User: A phenylalanine sits in a loop at this site on 2-amino-4-hydroxy-6-hydroxymethyldihydropteridine pyrophosphokinase, and a helical minibinder is modelled against it.

Target: MKPVAAYLSLGSNLGDRESNIAQATMGLSINFDILDIESSSYYETEPLYNLDQPYFLNSVVKCTTTLKPFELLDVIKRVEKMLGRSEVREKNAPRIIDIDILFHGDSVLETNELMIPHPMLGMRKFVLIPFAELEPDFKIPHSIITINDLLDHCIDTSIVTSHRMETQA

Starting binder: MKKKDAREVEKEWIRIVKKFKKKIAKSDSDGSGLDDEIQLEELEKLKDLLKKIGFEELYKMVEFLLEEVYERKEKRK

Predicted complex (target, then binder):
């Protein structure tokens, strides 16, 4: 069985955002069918609709995996539940972690539960910028269009900046 | 112990887990008699590491993985 490259977007706007993203990536890495994982730097993004909301922290991860798309989705849901359930508040609580599948090899899926490639990919600088850090020349399935091409033509005006956690001695 | 840069902890953890998984994969191919016992031992070591570094949520994830390995072992009879 041949592994594929799957790409995920991770985001957090509640609590210790760096720790949330790190633990999500580490939780994914434990799965034996995820053979390798590589993550981008963290990026901070202003909220699009409500400036009173906390800023999001975002990263992109590349997983080398033998998991099929829905199997990967199940793993993702388990990671989100474990991290979110430790702070579970009802519907009103902000989310500790959000993980989206951007790509899974050459797969094209259009179902109610899962859409691959992610339909909003080309509209979101907070995804494209960290993705371009990892794989600027990655080609969209069945296309010659690259991540850099999408970023160059992206109409998203959000300000996305590199995030650096202050170290305390 | 002071809080470390979460990004740096993430990178080091990924490196350790990658080496651990390579060890398990080699044992499968060499021994043909590899069973869930080796996986359980290595998962317990990872669980102890997570406890030492204080990542409670990941500790719970490793416990979940251990339960899955035990369930697999039971299905094999």
């Amino acid at each position: 069985m041949k592994p594929v490259a799957a790409y995920l977007s991770l985001g957090s706007n509640l609590g210790d955002r760096e720790s949330n993203i790190a633990q999500a990536t580490m939780g994914l890495s434990i799965n034996f069918d995820i053979l390798d994982i590589e993550s981008s730097s963290y990026y901070e993004t202003e909220p699009l609709y409500n400036l009173d909301q906390p800023y999001f922290l975002n990263s992109v991860v590349k997983c080398t995996t033998t998991l099929k798309p829905f199997e990967l989705l199940d793993v993702i849901k388990r990671v989100e539940k474990m991290l979110g359930r430790s702070e579970v508040r009802e519907k009103n609580a902000p989310r500790i972690i959000d993980i989206d599948i951007l790509f899974h090899g050459d797969s094209v899926l259009e179902t109610n539960e899962l859409m691959i490639p992610h339909p909003m990919l080309g509209m979101r600088k907070f995804v494209l910028i960290p993705f371009a850090e990892l794989e600027p020349d990655f080609k969209i399935p069945h296309s010659i269009i690259t991540i850099n091409d999408l970023l160059d033509h992206c109409i998203d005006t959000s300000i996305v900046t590199s995030h650096r956690m202050e170290t305390q001695a | 112990m002071k809080k470390k840069d979460a990004r740096e902890v993430e990178k080091e953890w990924i490196r350790i887990v990658k080496k651990f998984k390579k060890k398990i994969a080699k044992s499968d191919s060499d021994g043909s008699g590899l069973d869930d016992e080796i996986q359980l031992e290595e998962l317990e070591k990872l669980k102890d590491l997570l406890k030492k570094i204080g990542f409670e949520e990941l500790y719970k994830m490793v416990e979940f993985l251990l339960e899955e390995v035990y369930e697999r072992k039971e299905k094999r009879k």

How should I read the outcomes?

Model: Every structure, gain, loss and tie here is a computational estimate, not a measurement. Each round is compared with the reference, the best design so far.

User: Is Glu42Phe predicted to bind more strongly or more weakly than the start?

Model: More strongly, so it becomes the reference. Glu42, in the binder's second helix, has no steady target contact, whereas phenylalanine packs against target Phe32. Pairing the rings plausibly buries nonpolar surface.

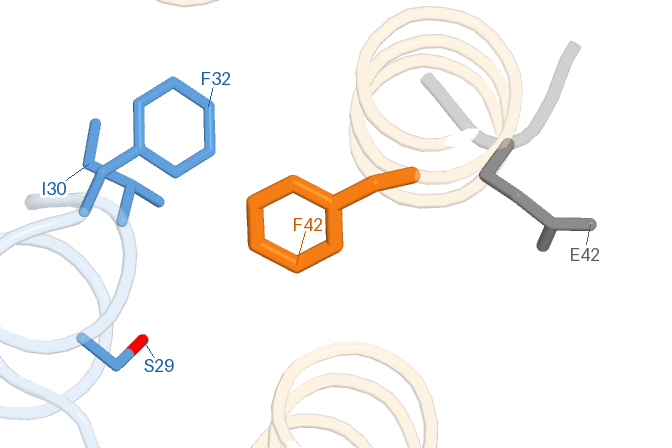
Glu42Phe near target Ser29, Ile30 and Phe32, with the old side chain gray, the new one orange and target residues blue. In every panel, a dashed line is a polar contact in that particular model; only those that persist from model to model count as bonds in the text.

User: Claim: Gln39Asn improves predicted binding. Agree or disagree?

Model: Disagree; it is predicted to bind worse. Both amides touch target Phe32 from the second helix, so that contact doesn't explain the drop. Asparagine's lower helix propensity may contribute.

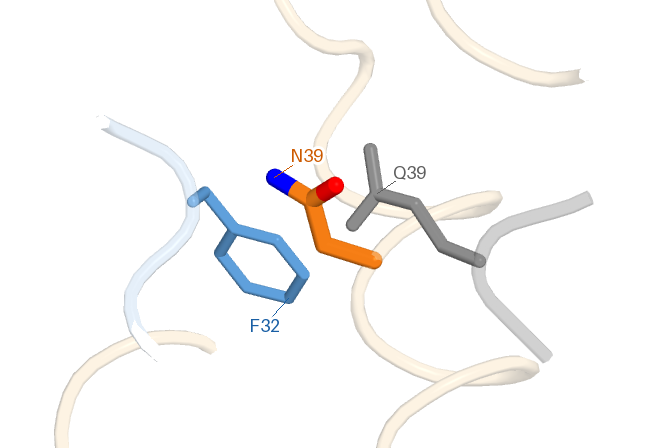
Gln39Asn beside target Phe32.

User: Verdict on Phe55Asp?

Model: Detrimental, by prediction. Phe55, in the loop before the binder's third helix, lies against target Gln23 and Met26. Aspartate hydrogen-bonds to Gln23 but loses Met26, apparently a poor trade for nonpolar packing.

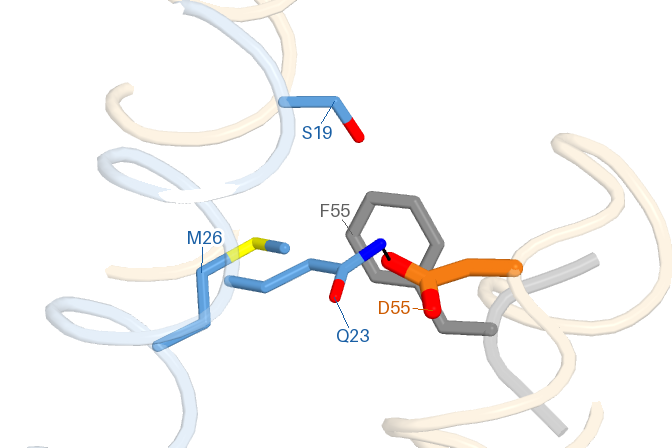
Phe55Asp with target Ser19, Gln23 and Met26.

User: Does Ile24Asn/Gln39Glu strengthen or weaken predicted binding?

Model: It strengthens it, and both substitutions carry forward. Binder loop position 24 has no steady target contact before or after, and Glu39 gives up glutamine's contact with target Phe32. Binder Lys18 gains packing against target Asp36, but the cause is unclear and neither substitution can be credited alone.

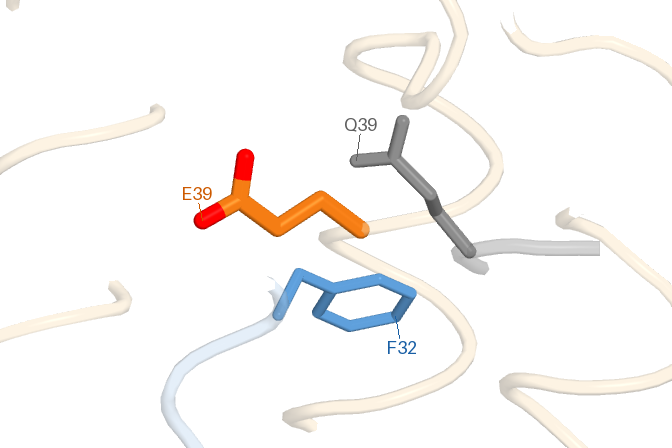
Gln39Glu near target Phe32.

User: Suppose I claim Phe55Arg is a better binder in the model.

Model: I disagree; it is predicted to be worse. Arginine leaves target Gln23 and Met26 and only grazes Ser19. With either charge faring poorly here, the position seems to favor a nonpolar side chain.

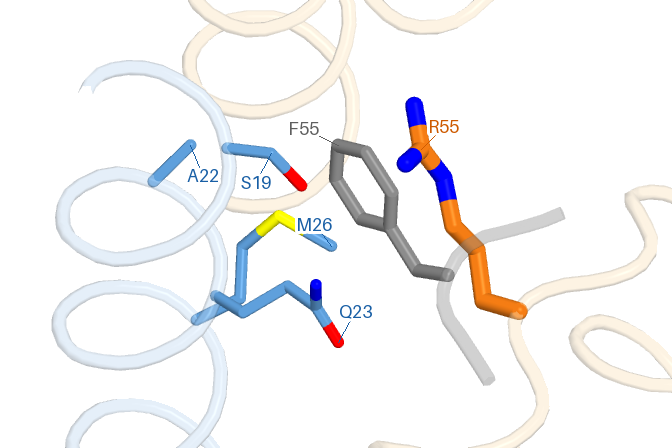
Phe55Arg with target Ser19, Ala22, Gln23 and Met26.

User: And the verdict on Phe55Arg/Met61Glu?

Model: Predicted to be detrimental. Arg55 touches target Gln23 but misses Met26. In the third helix, Met61 packs against target Gly27 and Met82; glutamate keeps Met82 and trades Gly27 for a salt bridge to Arg78. That doesn't rescue Phe55Arg, though glutamate's own effect is not isolated.

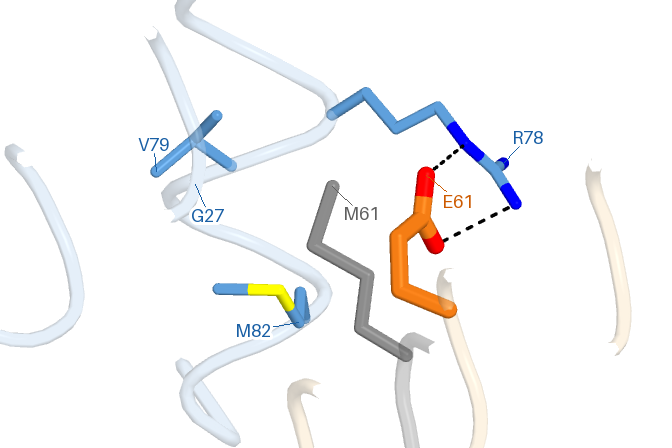
Met61Glu with target Gly27, Arg78, Val79 and Met82.

User: Is Leu58Met expected to be stronger or weaker than the reference?

Model: Weaker. Leu58, in the third helix, packs against target Gln23 and Met26 and makes a backbone hydrogen bond with Gln23. Methionine keeps Met26 and reaches Ile30, but both it and binder Phe55 lose Gln23. Leucine's branched shape probably fits better.

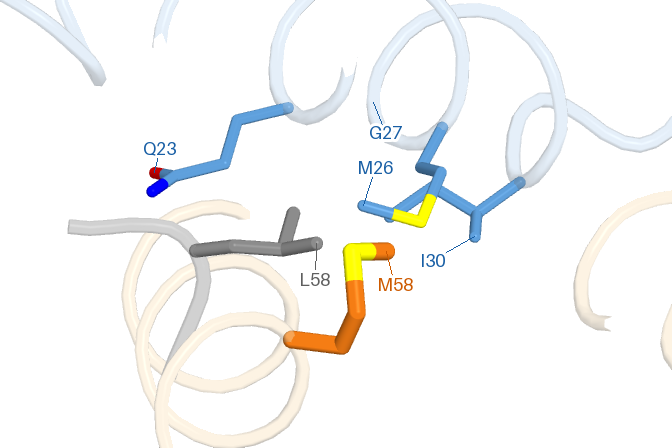
Leu58Met with target Gln23, Met26, Gly27 and Ile30.

User: Claim: Lys21Val raises predicted affinity. Do you agree?

Model: No, the prediction is far worse. From the first helix, Lys21 hydrogen-bonds to the backbone of target Ser29, Asn31 and Ile34 and rests against Phe32. Valine touches only Leu35. It lacks the reach and the amino group to serve those backbone carbonyls, which likely costs an anchor.

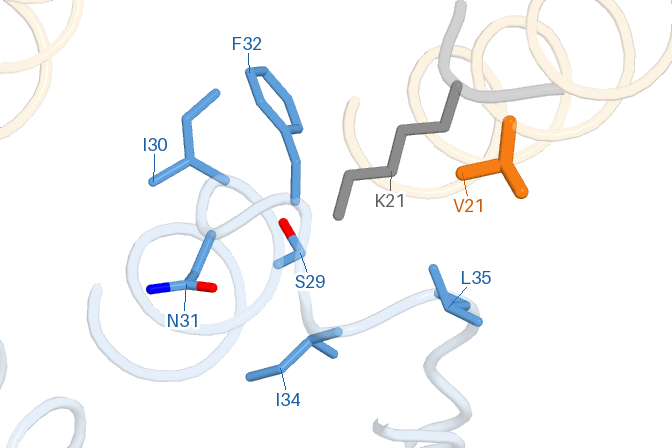
Lys21Val with target Ser29, Ile30, Asn31, Phe32, Ile34 and Leu35.

User: How do you judge Glu57Tyr?

Model: Neutral in the model, so the reference stays. Glu57, in the third helix, touches target Leu83, and tyrosine adds Ser86 and Ile96. Extra contact at this edge brings no evident benefit.

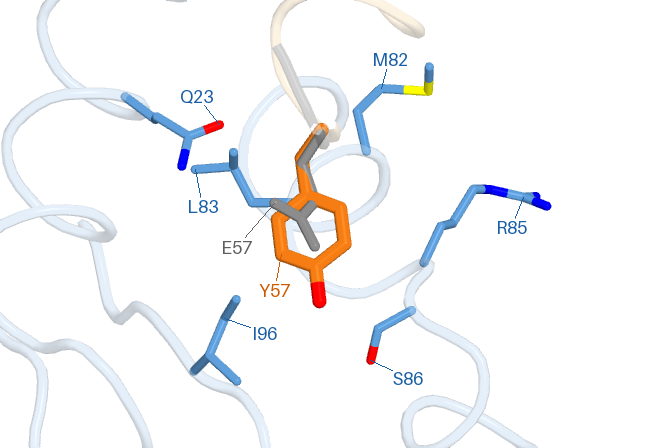
Glu57Tyr with target Gln23, Met82, Leu83, Arg85, Ser86 and Ile96.

User: Stronger or weaker with Phe64Tyr/Glu68Val?

Model: Neither; it is predicted to be about on par, and is not kept. Phe64's packing against target Met82 and Glu68's salt bridge to target Arg78 both vanish without replacement. These third-helix contacts seem dispensable.

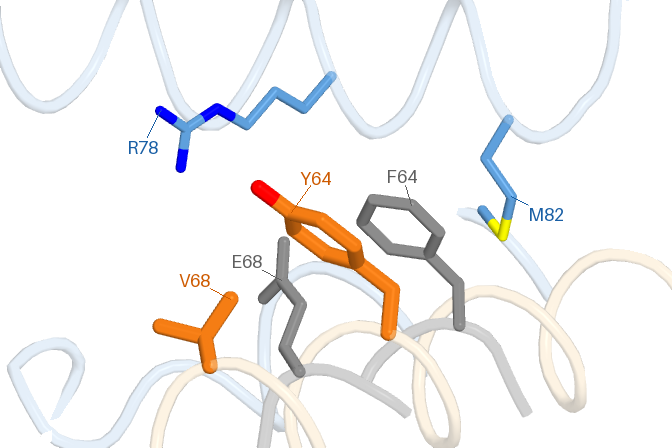
Phe64Tyr/Glu68Val near target Arg78 and Met82.

User: Claim: Leu65Glu makes a better binder. Agree or disagree?

Model: Agree, it is predicted to bind better and becomes the reference. Leu65, in the third helix, only brushes target Ile30 and Arg78, while glutamate packs against Ile30. Binder Ile38 and Glu39 also gain contact with target Phe32. A negative charge near Arg78 may help, although no salt bridge from Glu65 appears.

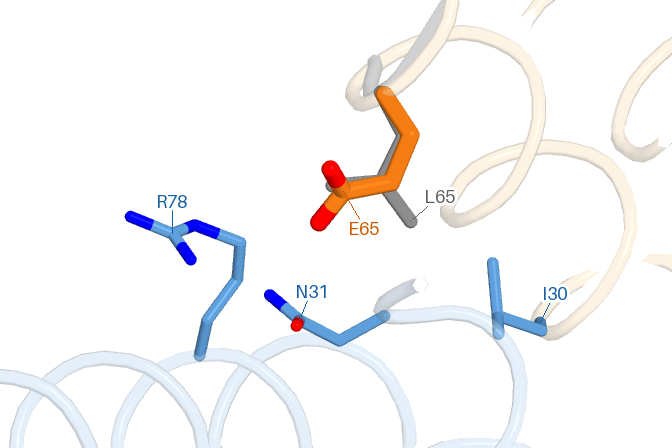
Leu65Glu with target Ile30, Asn31 and Arg78.

User: Your verdict on Glu10Leu?

Model: Computed to be detrimental. Both side chains pack from the first helix against target Ala22, Thr25 and Met26, but only glutamate hydrogen-bonds to Tyr42. That polar tip probably matters.

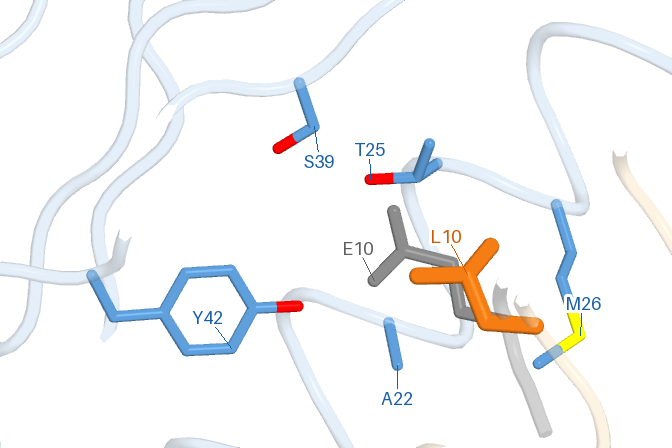
Glu10Leu with target Ala22, Thr25, Met26, Ser39 and Tyr42.

User: Does Phe64Glu come out stronger or weaker?

Model: Neither; predicted binding is about level, and the reference stands. Packing against target Arg78 and Met82 gives way to a salt bridge with Arg78, which binder Glu65 and Glu68 also engage. The electrostatic gain may offset the lost packing.

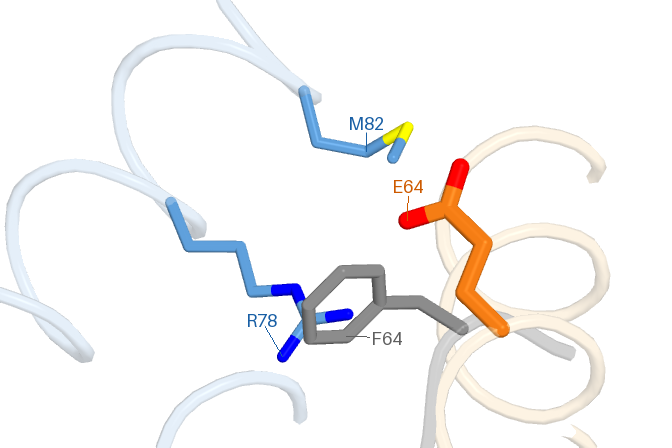
Phe64Glu with target Arg78 and Met82.

User: Would you agree that Glu65Asp improves predicted binding?

Model: No, it is about equal, so Glu65 stays. Aspartate exchanges packing against target Ile30 for a salt bridge to Arg78. Either acid seems to suit this spot.

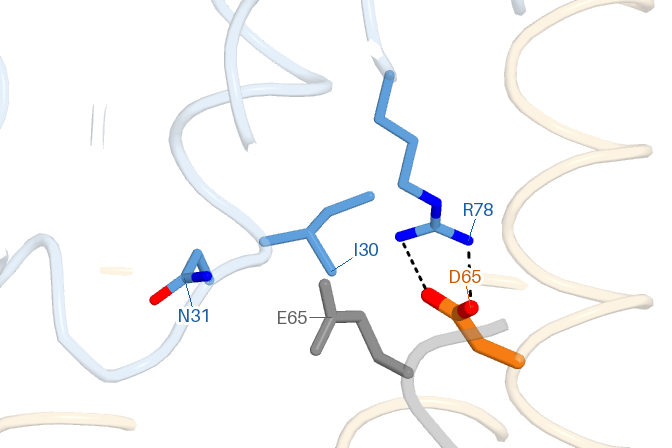
Glu65Asp with target Ile30, Asn31 and Arg78.

User: Verdict on Lys45Glu?

Model: Strongly detrimental, by prediction. Neither residue makes steady target contact from the second helix, so direct contacts don't explain it. Binder Glu10 loses its hydrogen bond to target Tyr42, and both Glu10 and binder Ile14 lose target Thr25. The charge reversal may disturb how the binder's helices sit.

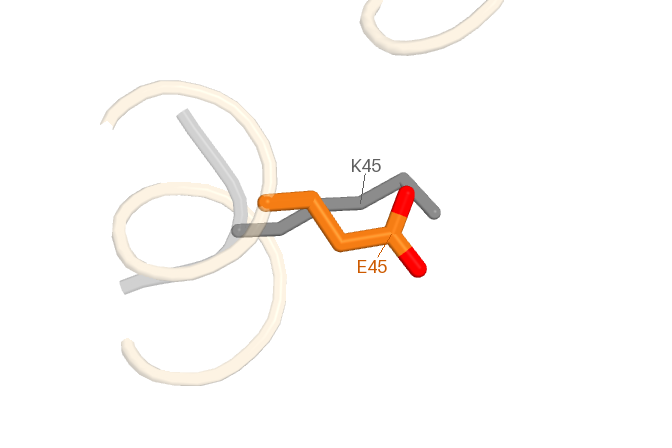
Lys45Glu, with no target residue close enough to draw.

User: Is Phe64Lys modelled as stronger or weaker?

Model: Weaker. Lysine loses the packing against target Arg78 and Met82 and gains no steady contact. Since the tyrosine variant also loses its contact yet holds level, a positive charge near Arg78 is the likelier problem.

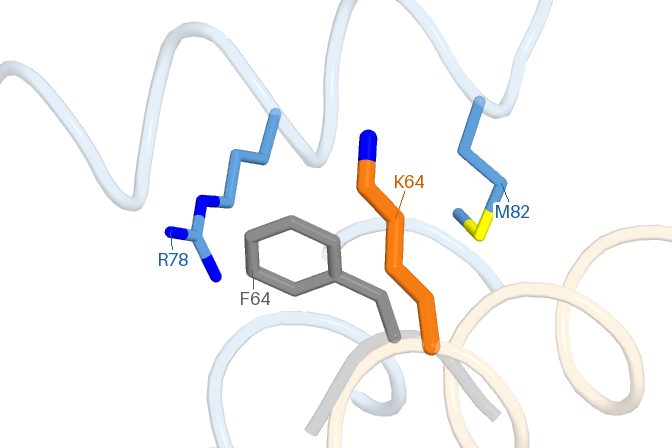
Phe64Lys near target Arg78 and Met82.

User: Which design comes out best overall?

Model: The one carrying Ile24Asn/Gln39Glu/Glu42Phe/Leu65Glu. It is predicted to bind far better than the start, with a confidently modelled interface.

Final binder: MKKKDAREVEKEWIRIVKKFKKKNAKSDSDGSGLDDEIELEFLEKLKDLLKKIGFEELYKMVEFELEEVYERKEKRK

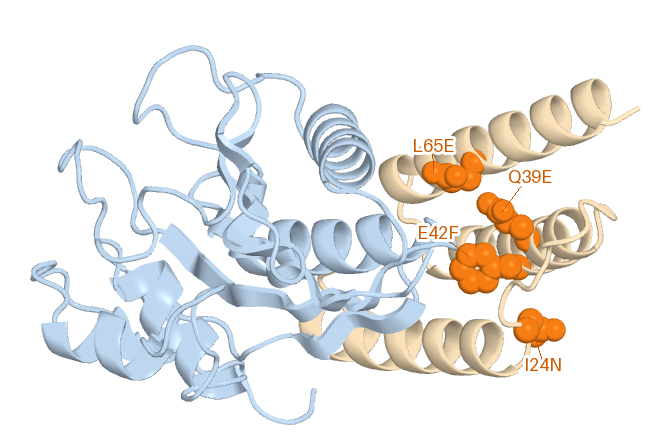
The final complex, with the target pale blue, the binder pale orange and side chains that differ from the start as orange spheres.

User: What does this target want from a binder?

Model: The predictions favor nonpolar cover for target Met26, Ile30 and Phe32: an aromatic ring at binder position 42, phenylalanine at 55 and leucine at 58. Binder Trp13, Phe20 and Met61 also pack there, though none is varied alone.

They also favor precise polar anchors: binder Lys21 reaching the target backbone around Phe32, and binder Glu10 bonding to target Tyr42. Near target Arg78, an acid suits binder position 65, while positions 57, 64 and 68 tolerate some change.

The substitutions to avoid, by these estimates, are a charge at binder position 55, methionine at 58, asparagine at 39, lysine at 64, nonpolar replacements for either anchor, and charge reversal at Lys45, even though it makes no steady contact with the target.